# Nanobody variants against the tail completion protein

The target is the tail completion protein: MAGTSRDTKALVMAALAAALPSTEVVSTVPYANGDPPDPLVLVIATGGQGQHHRVLSTGQVTIDSFAPTTGQAMRLALRVDAVINALVAGHDWPVTKVTGNAPAESPDPTITAARATATYQITTRNQP

The starting nanobody, numbered sequentially along its chain, is: ELQLVESGGGLVQAGGSLTVSCAASGFTISSYAMGWSRQAPGKERELVAAILSSGFILYADTVKGRFTISRDNAKNTLYLQMNSLKPEDTAMYYCAKYVVDEGRATTYWGQGTQVTVSG

Folding the sequences together gives this model.
């Protein structure tokens, strides 16, 4: 293992794929100009503080949850929220802190699927 | 060719213990997120436990404290130790490999091993 920052998006995508086996998890839009397939979770790396305190890195992800109805999209987003907040462990693992906002309805008038979104800041220990 | 072969399932009394194994071939298990999911008749497949390549471990709330996921990289084998088994744990248990590639998370499943908890 190298002494570098971890790929926060990849970590998040793997955790969500494990926790949500009936939900497609992607990091790029799988449709050119149409509706996303549903149920679907889109994970976007949206920046973050980067490296700090010499041994930590904070990455930011924005996660969109899509489903046929707003209620279904919010339920999926709440399942995502539970997975992301569970990433914090007590010892000897890479995720040290998770902060974020509650999932919110975020309709997109250009598509028929409902969407809910949340943004999370995930702090990890750098790799040695 | 990628293969995931589960074994160790069987019939066990409530309160008992059982270990299931997943022998992997065609890839190195330490390079990927691996996990166990289960499916009871008439229900959706649900996560039981996962171990990410980073070493982070997830457990379903229903098994936390009773089940332990682990891997033996030398044998390229994933394990699930199940203690304090309940009838509700009765299900087909599937080994999974989780791959994040080219903007998509893909899951590869084994054929499963049946665990039946009686009494």
């Amino acid at each position: 293992m190298a002494g570098t920052s971890r790929d926060t998006k990849a970590l998040v995508m793997a955790a969500l794929a494990a926790a949500l086996p009936s939900t497609e998890v992607v990091s790029t839009v799988p449709y050119a100009n149409g509706d996303p397939p549903d149920p679907l979770v889109l994970v976007i790396a949206t920046g973050g503080q980067g490296q700090h305190h010499r041994v930590l890195s904070t990455g930011q992800v924005t996660i969109d949850s899509f489903a046929p109805t707003t209620g279904q999209a919010m339920r999926l987003a709440l399942r995502v929220d539970a997975v992301i907040n569970a990433l914090v462990a007590g010892h000897d693992w890479p995720v040290t802190k998770v902060t974020g906002n509650a999932p919110a309805e975020s309709p997109d008038p250009t598509i028929t699927a409902a969407r809910a979104t949340a943004t999370y800041q995930i702090t990890t220990r750098n790799q040695p | 060719e990628l293969q995931l072969v589960e074994s160790g399932g069987g019939l066990v009394q409530a309160g008992g213990s059982l270990t299931v194994s997943c022998a992997a071939s065609g890839f190195t298990i330490s390079s990927y997120a691996m996990g166990w999911s289960r499916q009871a008749p008439g229900k959706e497949r649900e996560l039981v436990a996962a171990i990410l390549s980073s070493g982070f471990i997830l457990y379903a709330d229903t098994v936390k404290g009773r089940f332990t996921i682990s891997r033996d990289n030398a044998k390229n084998t994933l394990y699930l130790q199940m203690n304090s088994l309940k009838p509700e744990d009765t299900a087909m248990y599937y080994c999974a490999k989780y791959v994040v590639d080219e903007g998509r998370a893909t899951t590869y499943w084994g054929q499963g091993t049946q665990v039946t908890v009686s009494g």

Every structure and binding effect described here is computed rather than measured.

## The binder loops and the target helix

Ser54Asn/Tyr98His in the binder is predicted to strengthen binding greatly over the starting sequence. In CDR3, His98 rests against the target's helical residues Ala17 and Ala18, as the tyrosine does. In CDR2, Ser54 only grazes the target's Arg6, Leu11 and Pro94, and Asn54 stays marginal, near Leu11 and Pro94. The binder's framework Leu47 loses its contact with Ala18.

Alanines offer a shallow surface, which may suit the smaller histidine ring, but the contacts do not explain so large a gain, and neither mutation is tested alone. Both are carried forward into the parent sequence, the best design so far, on which the next is built.

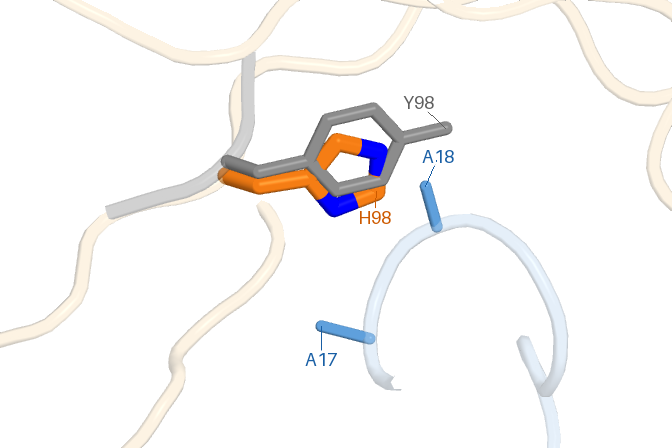
Tyr98His beside target Ala17 and Ala18, with the old side chain in gray, the new one in orange and target residues in blue. Dashes in these pictures mark polar contacts in a single prediction; the text counts only contacts that most of the models share.

Binding is next evaluated for His98Tyr/Val100Ile, which lowers the predicted affinity. The restored tyrosine still meets the target's Ala17 and Ala18. Further along CDR3, Val100 sits against Ala10, Met13 and Ala14 of the same target helix, whereas Ile100 loses Ala10 despite its extra carbon. Binder Leu47 regains target Ala18, and binder Leu52 loses target Ala15. The result fits a preference for histidine at 98, although the isoleucine may share the cost. The parent sequence stays.

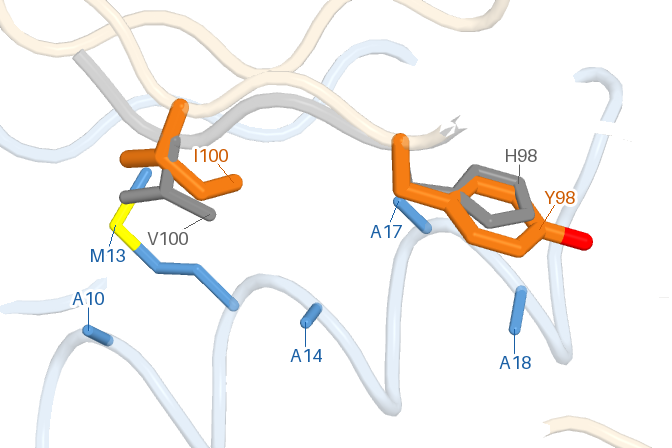
His98Tyr/Val100Ile with target Ala10, Met13, Ala14, Ala17 and Ala18.

Once Leu52Trp/Thr107Met is made, the binder is expected to grip the target far more loosely than the parent sequence does. In the parent, CDR2's Leu52 lies against target Ala14 and Ala15, while CDR3's Thr107 only brushes target Ala17. The variant cannot be placed reliably, so its new contacts are unknown. A bulky indole plausibly has too little room between CDR2 and the helix. Neither mutation is kept.

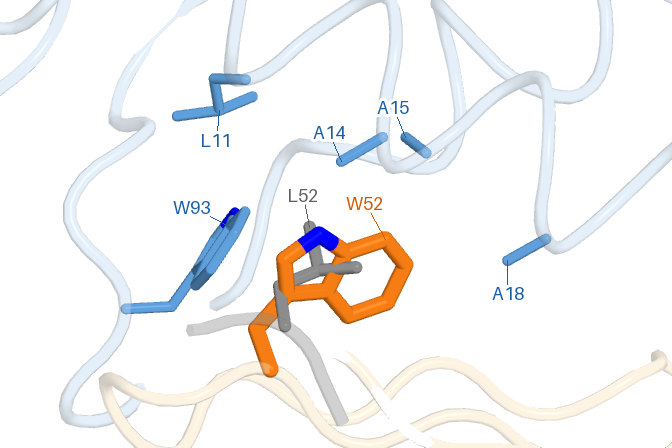
Leu52Trp with target Leu11, Ala14, Ala15, Ala18 and Trp93.

## CDR3 between the target helix and strand

For Val100Leu/Arg104Gln, computed affinity falls far below that of the parent sequence. The parent's Val100 covers target Ala10, Met13 and Ala14, while its Arg104 forms a salt bridge with Glu24 and leans on Val26 in the target strand. Glutamine cannot supply that positive charge, and leucine branches farther from the backbone than valine, presenting a different shape to the helix. Either could matter, but there is no trustworthy model of the complex to inspect. The pair is set aside.

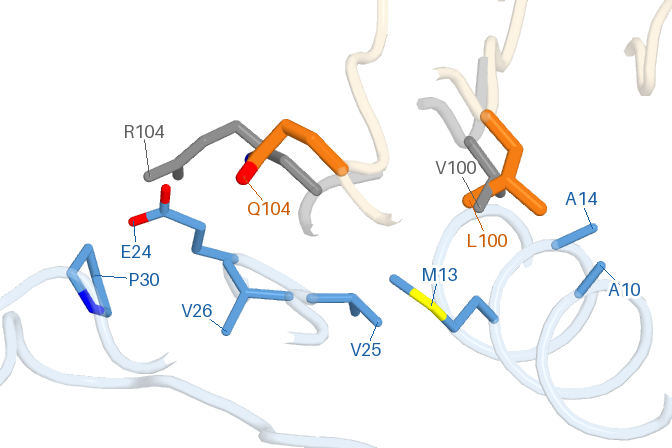
Val100Leu/Arg104Gln with target Ala10, Met13, Ala14, Glu24 and Val26.

Gly103His/Ala105Trp in CDR3 sharply weakens predicted binding and is also dropped. In the parent sequence, binder Gly103 and Ala105 make backbone-to-backbone hydrogen bonds with target Ser27 and Val25, respectively, and Ala105 also nestles against Val25. Such pairing needs the two chains to lie close together. The variant has no dependable bound arrangement, but a reasonable inference is that tryptophan at 105 holds the chains apart. This design alone cannot exclude a cost from losing the glycine.

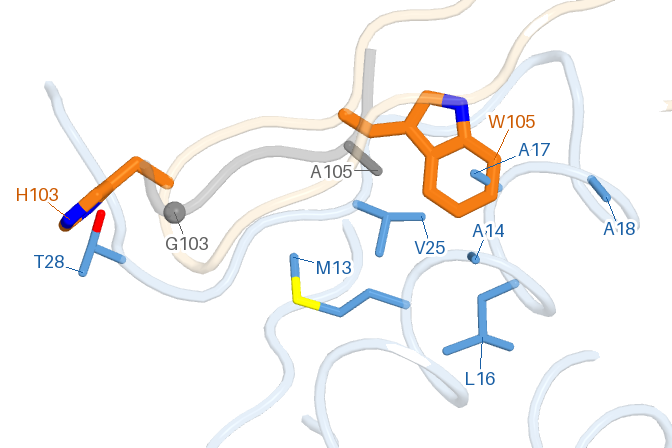
Gly103His/Ala105Trp laid onto the parent's pose, with target Met13, Ala17, Val25 and Thr28.

Evaluating Leu52Ile/Ala105Val shows that it hurts modelled binding, so the parent sequence stands. Binder Val105 keeps the backbone bond and the packing with target Val25 and additionally reaches Met13 and Ala17. Binder Ile52 keeps target Ala15 but gives up Ala14. New contacts are not automatically favorable: the valine may crowd a space that suits alanine, or isoleucine, branched close to the backbone, may fit the helix less well than leucine.

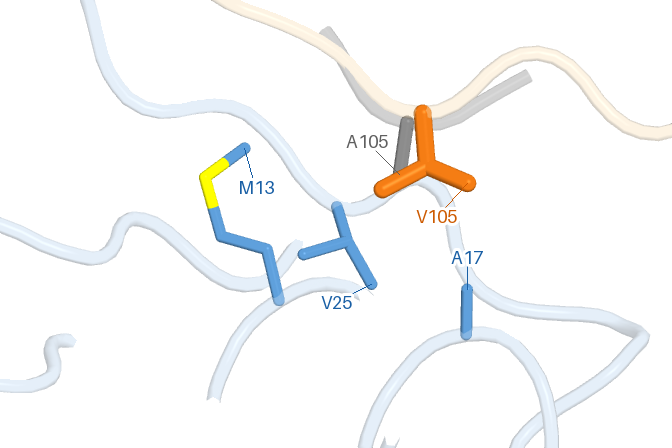
Ala105Val with target Met13, Ala17 and Val25.

With Val100Phe/Arg104Tyr in place, the binder is predicted to hold the target much more loosely than the parent sequence does. A large ring replaces the compact valine facing target Ala10, Met13 and Ala14, and a neutral ring replaces the arginine paired with target Glu24. No convincing complex emerges, and neither mutation is retained. As with Val100Leu/Arg104Gln, added bulk at 100 accompanies lost charge at 104, so these possible causes cannot be separated.

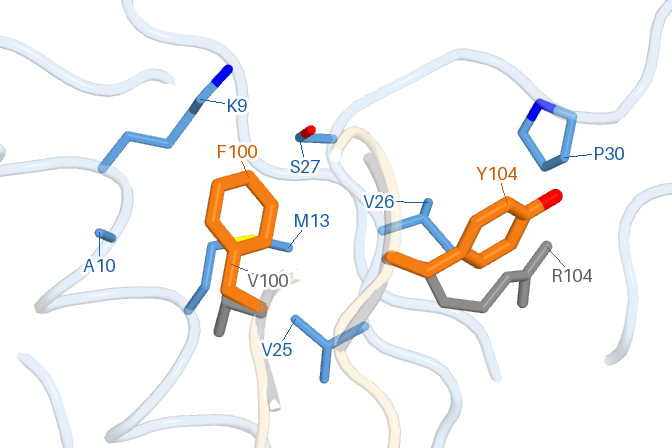
Val100Phe/Arg104Tyr with target Lys9, Ala10, Met13, Val25, Val26 and Ser27.

## CDR2, the target's Trp93 patch and the helix

Variant Ser31Asp/Phe56Met has higher computed affinity than the parent sequence. In CDR2, Phe56 contacts the target's hydrophobic Leu87 and Trp93, and Met56 keeps both while adding Ala89. Binder Leu52 meanwhile loses target Ala14. Position 31 in CDR1 makes no persistent contact as either serine or aspartate. A flexible methionine may follow this patch better than a rigid ring, though an indirect effect of the added charge remains possible. This design becomes the parent sequence.

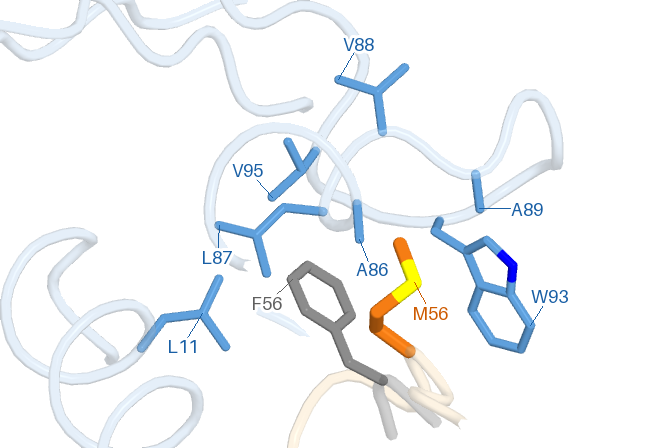
Phe56Met with target Leu87, Ala89, Trp93 and their neighbors.

Met56Val/Glu102Asp in the binder strengthens predicted binding. Val56 gives up target Ala89, retains Leu87 and Trp93, and picks up Pro94 and Val95, while nearby binder Leu58 gains target Ala86. Neither acidic residue at CDR3 position 102 engages the target consistently. The shorter valine may let CDR2 settle closer to the target loop, although its effect is not isolated from that of Asp102. Both mutations join the parent sequence.

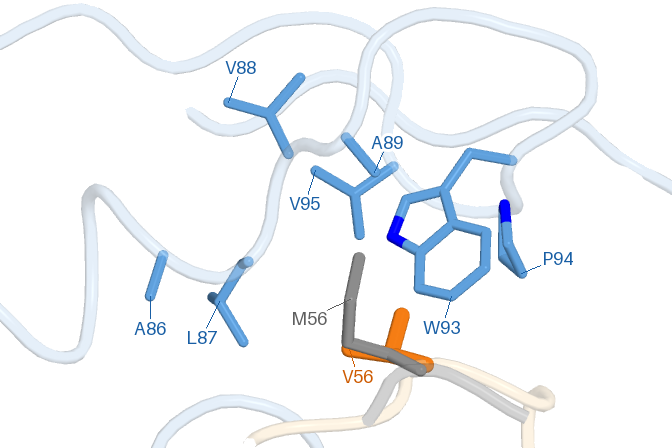
Met56Val with target Leu87, Ala89, Trp93, Pro94 and Val95.

When Gly55Val/Val100Ile is evaluated, predicted binding suffers. In CDR2, Gly55 only skims target Trp93 and Pro94, whereas Val55 sits against Pro94. Its neighbors' contacts change too: binder Asn54 loses the packing it has by now with Pro94, Val56 trades target Leu87 for Leu11, and Leu52 regains target Ala14. In CDR3, Ile100 keeps target Met13 but loses Ala10 and Ala14. Either a shifted CDR2 or a poorer fit on the helix could be responsible, and the parent sequence is unchanged.

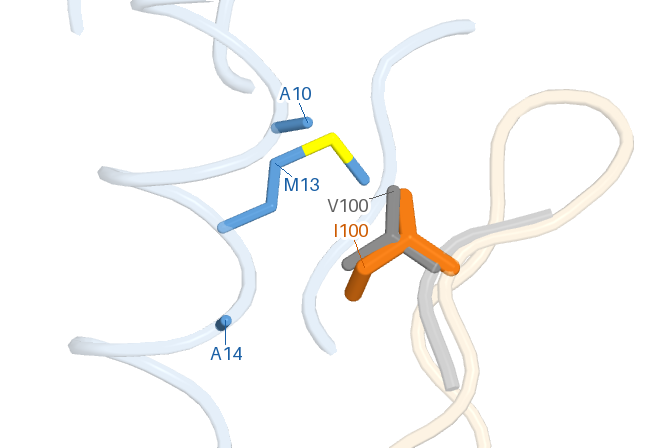
Val100Ile with target Ala10, Met13 and Ala14.

Once Ala33Ile/Leu52His is introduced, the expected grip is far looser than that of the parent sequence. The parent's Ala33, in CDR1, lies just within reach of target Ala14, and its Leu52 contacts target Leu11 and Ala15. The variant's position on the target is too uncertain to assign contacts. A polar histidine may be poorly matched to this nonpolar helix face, and isoleucine may add bulk where there is little room. Both are discarded.

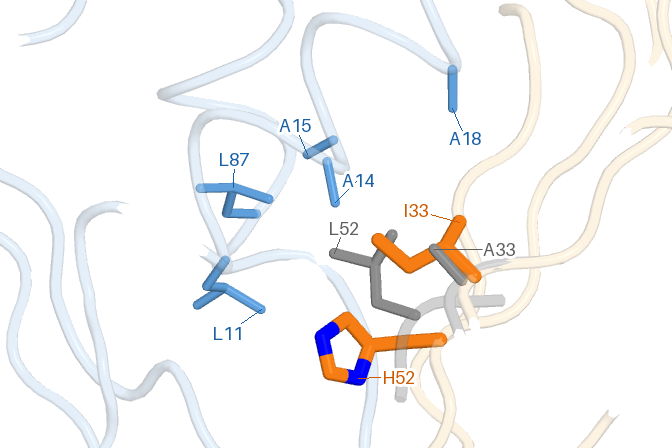
Ala33Ile/Leu52His with target Leu11, Ala14, Ala15, Ala18 and Leu87.

## CDR3 near target Ser27 and the edges of CDR2

For Leu58Met/Gly103Ile, modelled affinity roughly matches that of the parent sequence, which is retained. In CDR2, Met58 keeps the leucine's contact with target Ala15 and exchanges Ala86 for Ala19. Binder Ile103 preserves the glycine's backbone hydrogen bonding to target Ser27. Binder Asp102 adds a backbone hydrogen bond to Ser27, and Arg104 gains target Val26, without a net predicted benefit. Position 103 appears to work through its main chain, leaving the side chain free to vary.

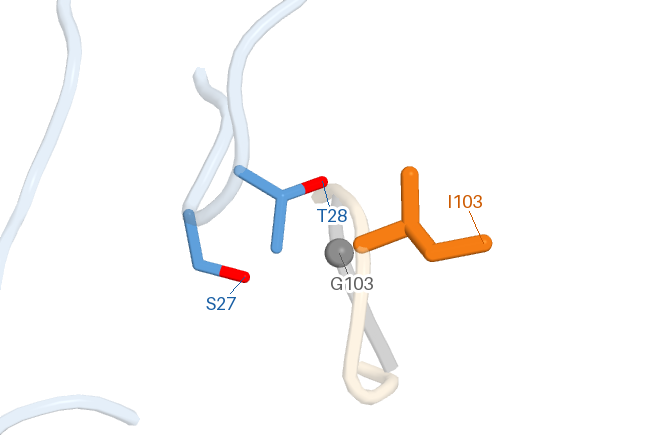
Gly103Ile with target Ser27 and Thr28.

Asn54Leu/Gly103Arg leaves predicted binding about as it is and is not carried forward. Where binder Asn54 meets only target Pro94, leucine also reaches Arg6 and Leu11, and binder Leu52 regains target Ala14. Arg103 maintains the backbone bonding to target Ser27, and the extra contacts of binder Asp102 with Ser27 and Arg104 with Val26 recur. Even a long, charged side chain seems acceptable at 103, while broader contact at 54 brings no evident advantage.

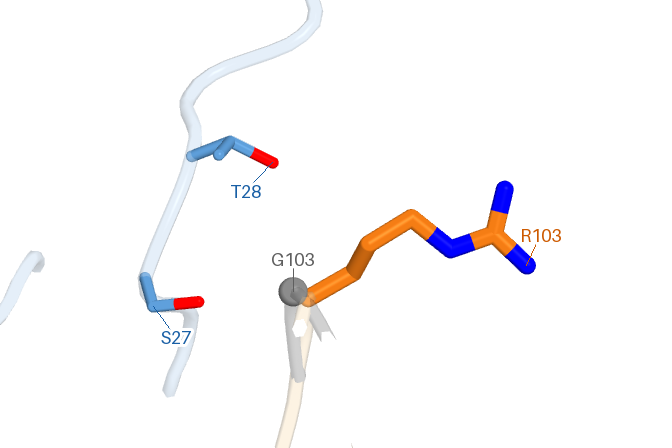
Gly103Arg with target Ser27 and Thr28.

Binding is evaluated for Ile57Met/Gly103Phe, which neither helps nor hurts in the prediction, so the parent sequence remains. CDR2 position 57 touches target Trp93 with either hydrophobic side chain. Phe103 keeps the backbone bonding to target Ser27, again with the added contacts from binder Asp102 and Arg104. Tolerance of branched, charged and aromatic residues at 103 suggests that tryptophan at 105 is the main liability in Gly103His/Ala105Trp.

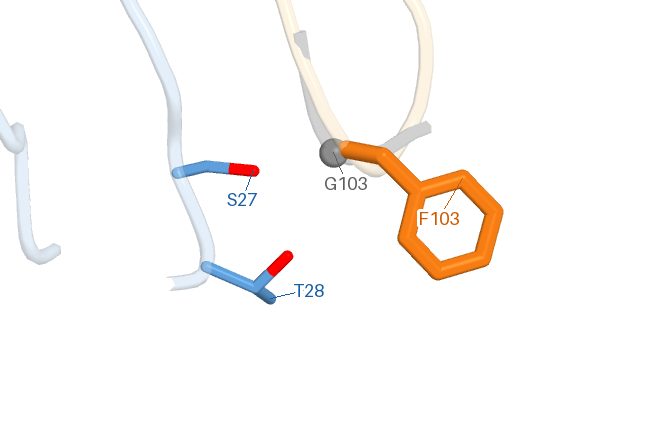
Gly103Phe with target Ser27 and Thr28.

With Asn54Asp/Val100Ile made, the binder is expected to grip about as tightly as the parent sequence does. Asp54 trades packing against target Pro94 for a salt bridge with target Arg6. This time Ile100 retains the valine's contacts with target Ala10, Met13 and Ala14, and binder Leu52 regains Ala14. Isoleucine may be harmless when that packing survives, or the salt bridge may offset a cost. Neither mutation is adopted.

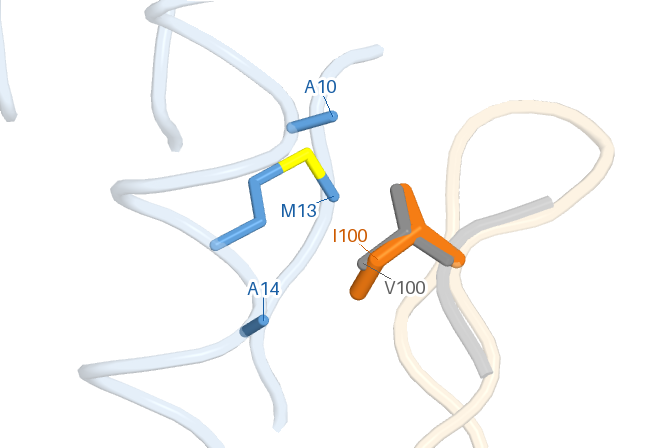
Val100Ile alongside target Ala10, Met13 and Ala14.

## The whole interface

The highest-ranked design is the one produced by Met56Val/Glu102Asp, which differs from the start by Ser31Asp/Ser54Asn/Phe56Val/Tyr98His/Glu102Asp. Its interface is modelled with confidence, and its predicted binding is far stronger than that of the starting nanobody.

Its sequence is: ELQLVESGGGLVQAGGSLTVSCAASGFTISDYAMGWSRQAPGKERELVAAILSNGVILYADTVKGRFTISRDNAKNTLYLQMNSLKPEDTAMYYCAKHVVDDGRATTYWGQGTQVTVSG

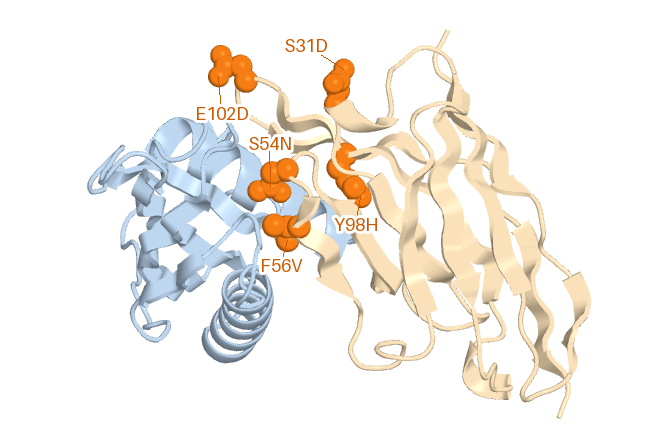
The final complex, with the target in pale blue, the binder in pale orange and the side chains that differ from the start as orange spheres.

Against the target's alanine-rich helix, the predictions favor modestly sized binder side chains: leucine at 52, histidine at 98 and valine at 100, with isoleucine at 100 appearing only in designs that tie or fall behind. Framework Leu47 and Trp109 support these by contacting target Ala19 and Pro21. On the target patch of Leu87, Trp93, Pro94 and Val95, the predictions favor a compact hydrophobic residue such as valine at binder position 56, with nonpolar neighbors at 57 and 58.

Along the target strand, they favor backbone pairing from binder positions 103 and 105, a small alanine at 105, and a positive arginine at 104 opposite target Glu24. The side chains at binder positions 54 and 103 have room to vary. The changes to avoid, bearing in mind that each is seen only as part of a pair, are rings at 52, leucine or phenylalanine at 100, extra bulk at 33 or 105, and loss of the charge at 104.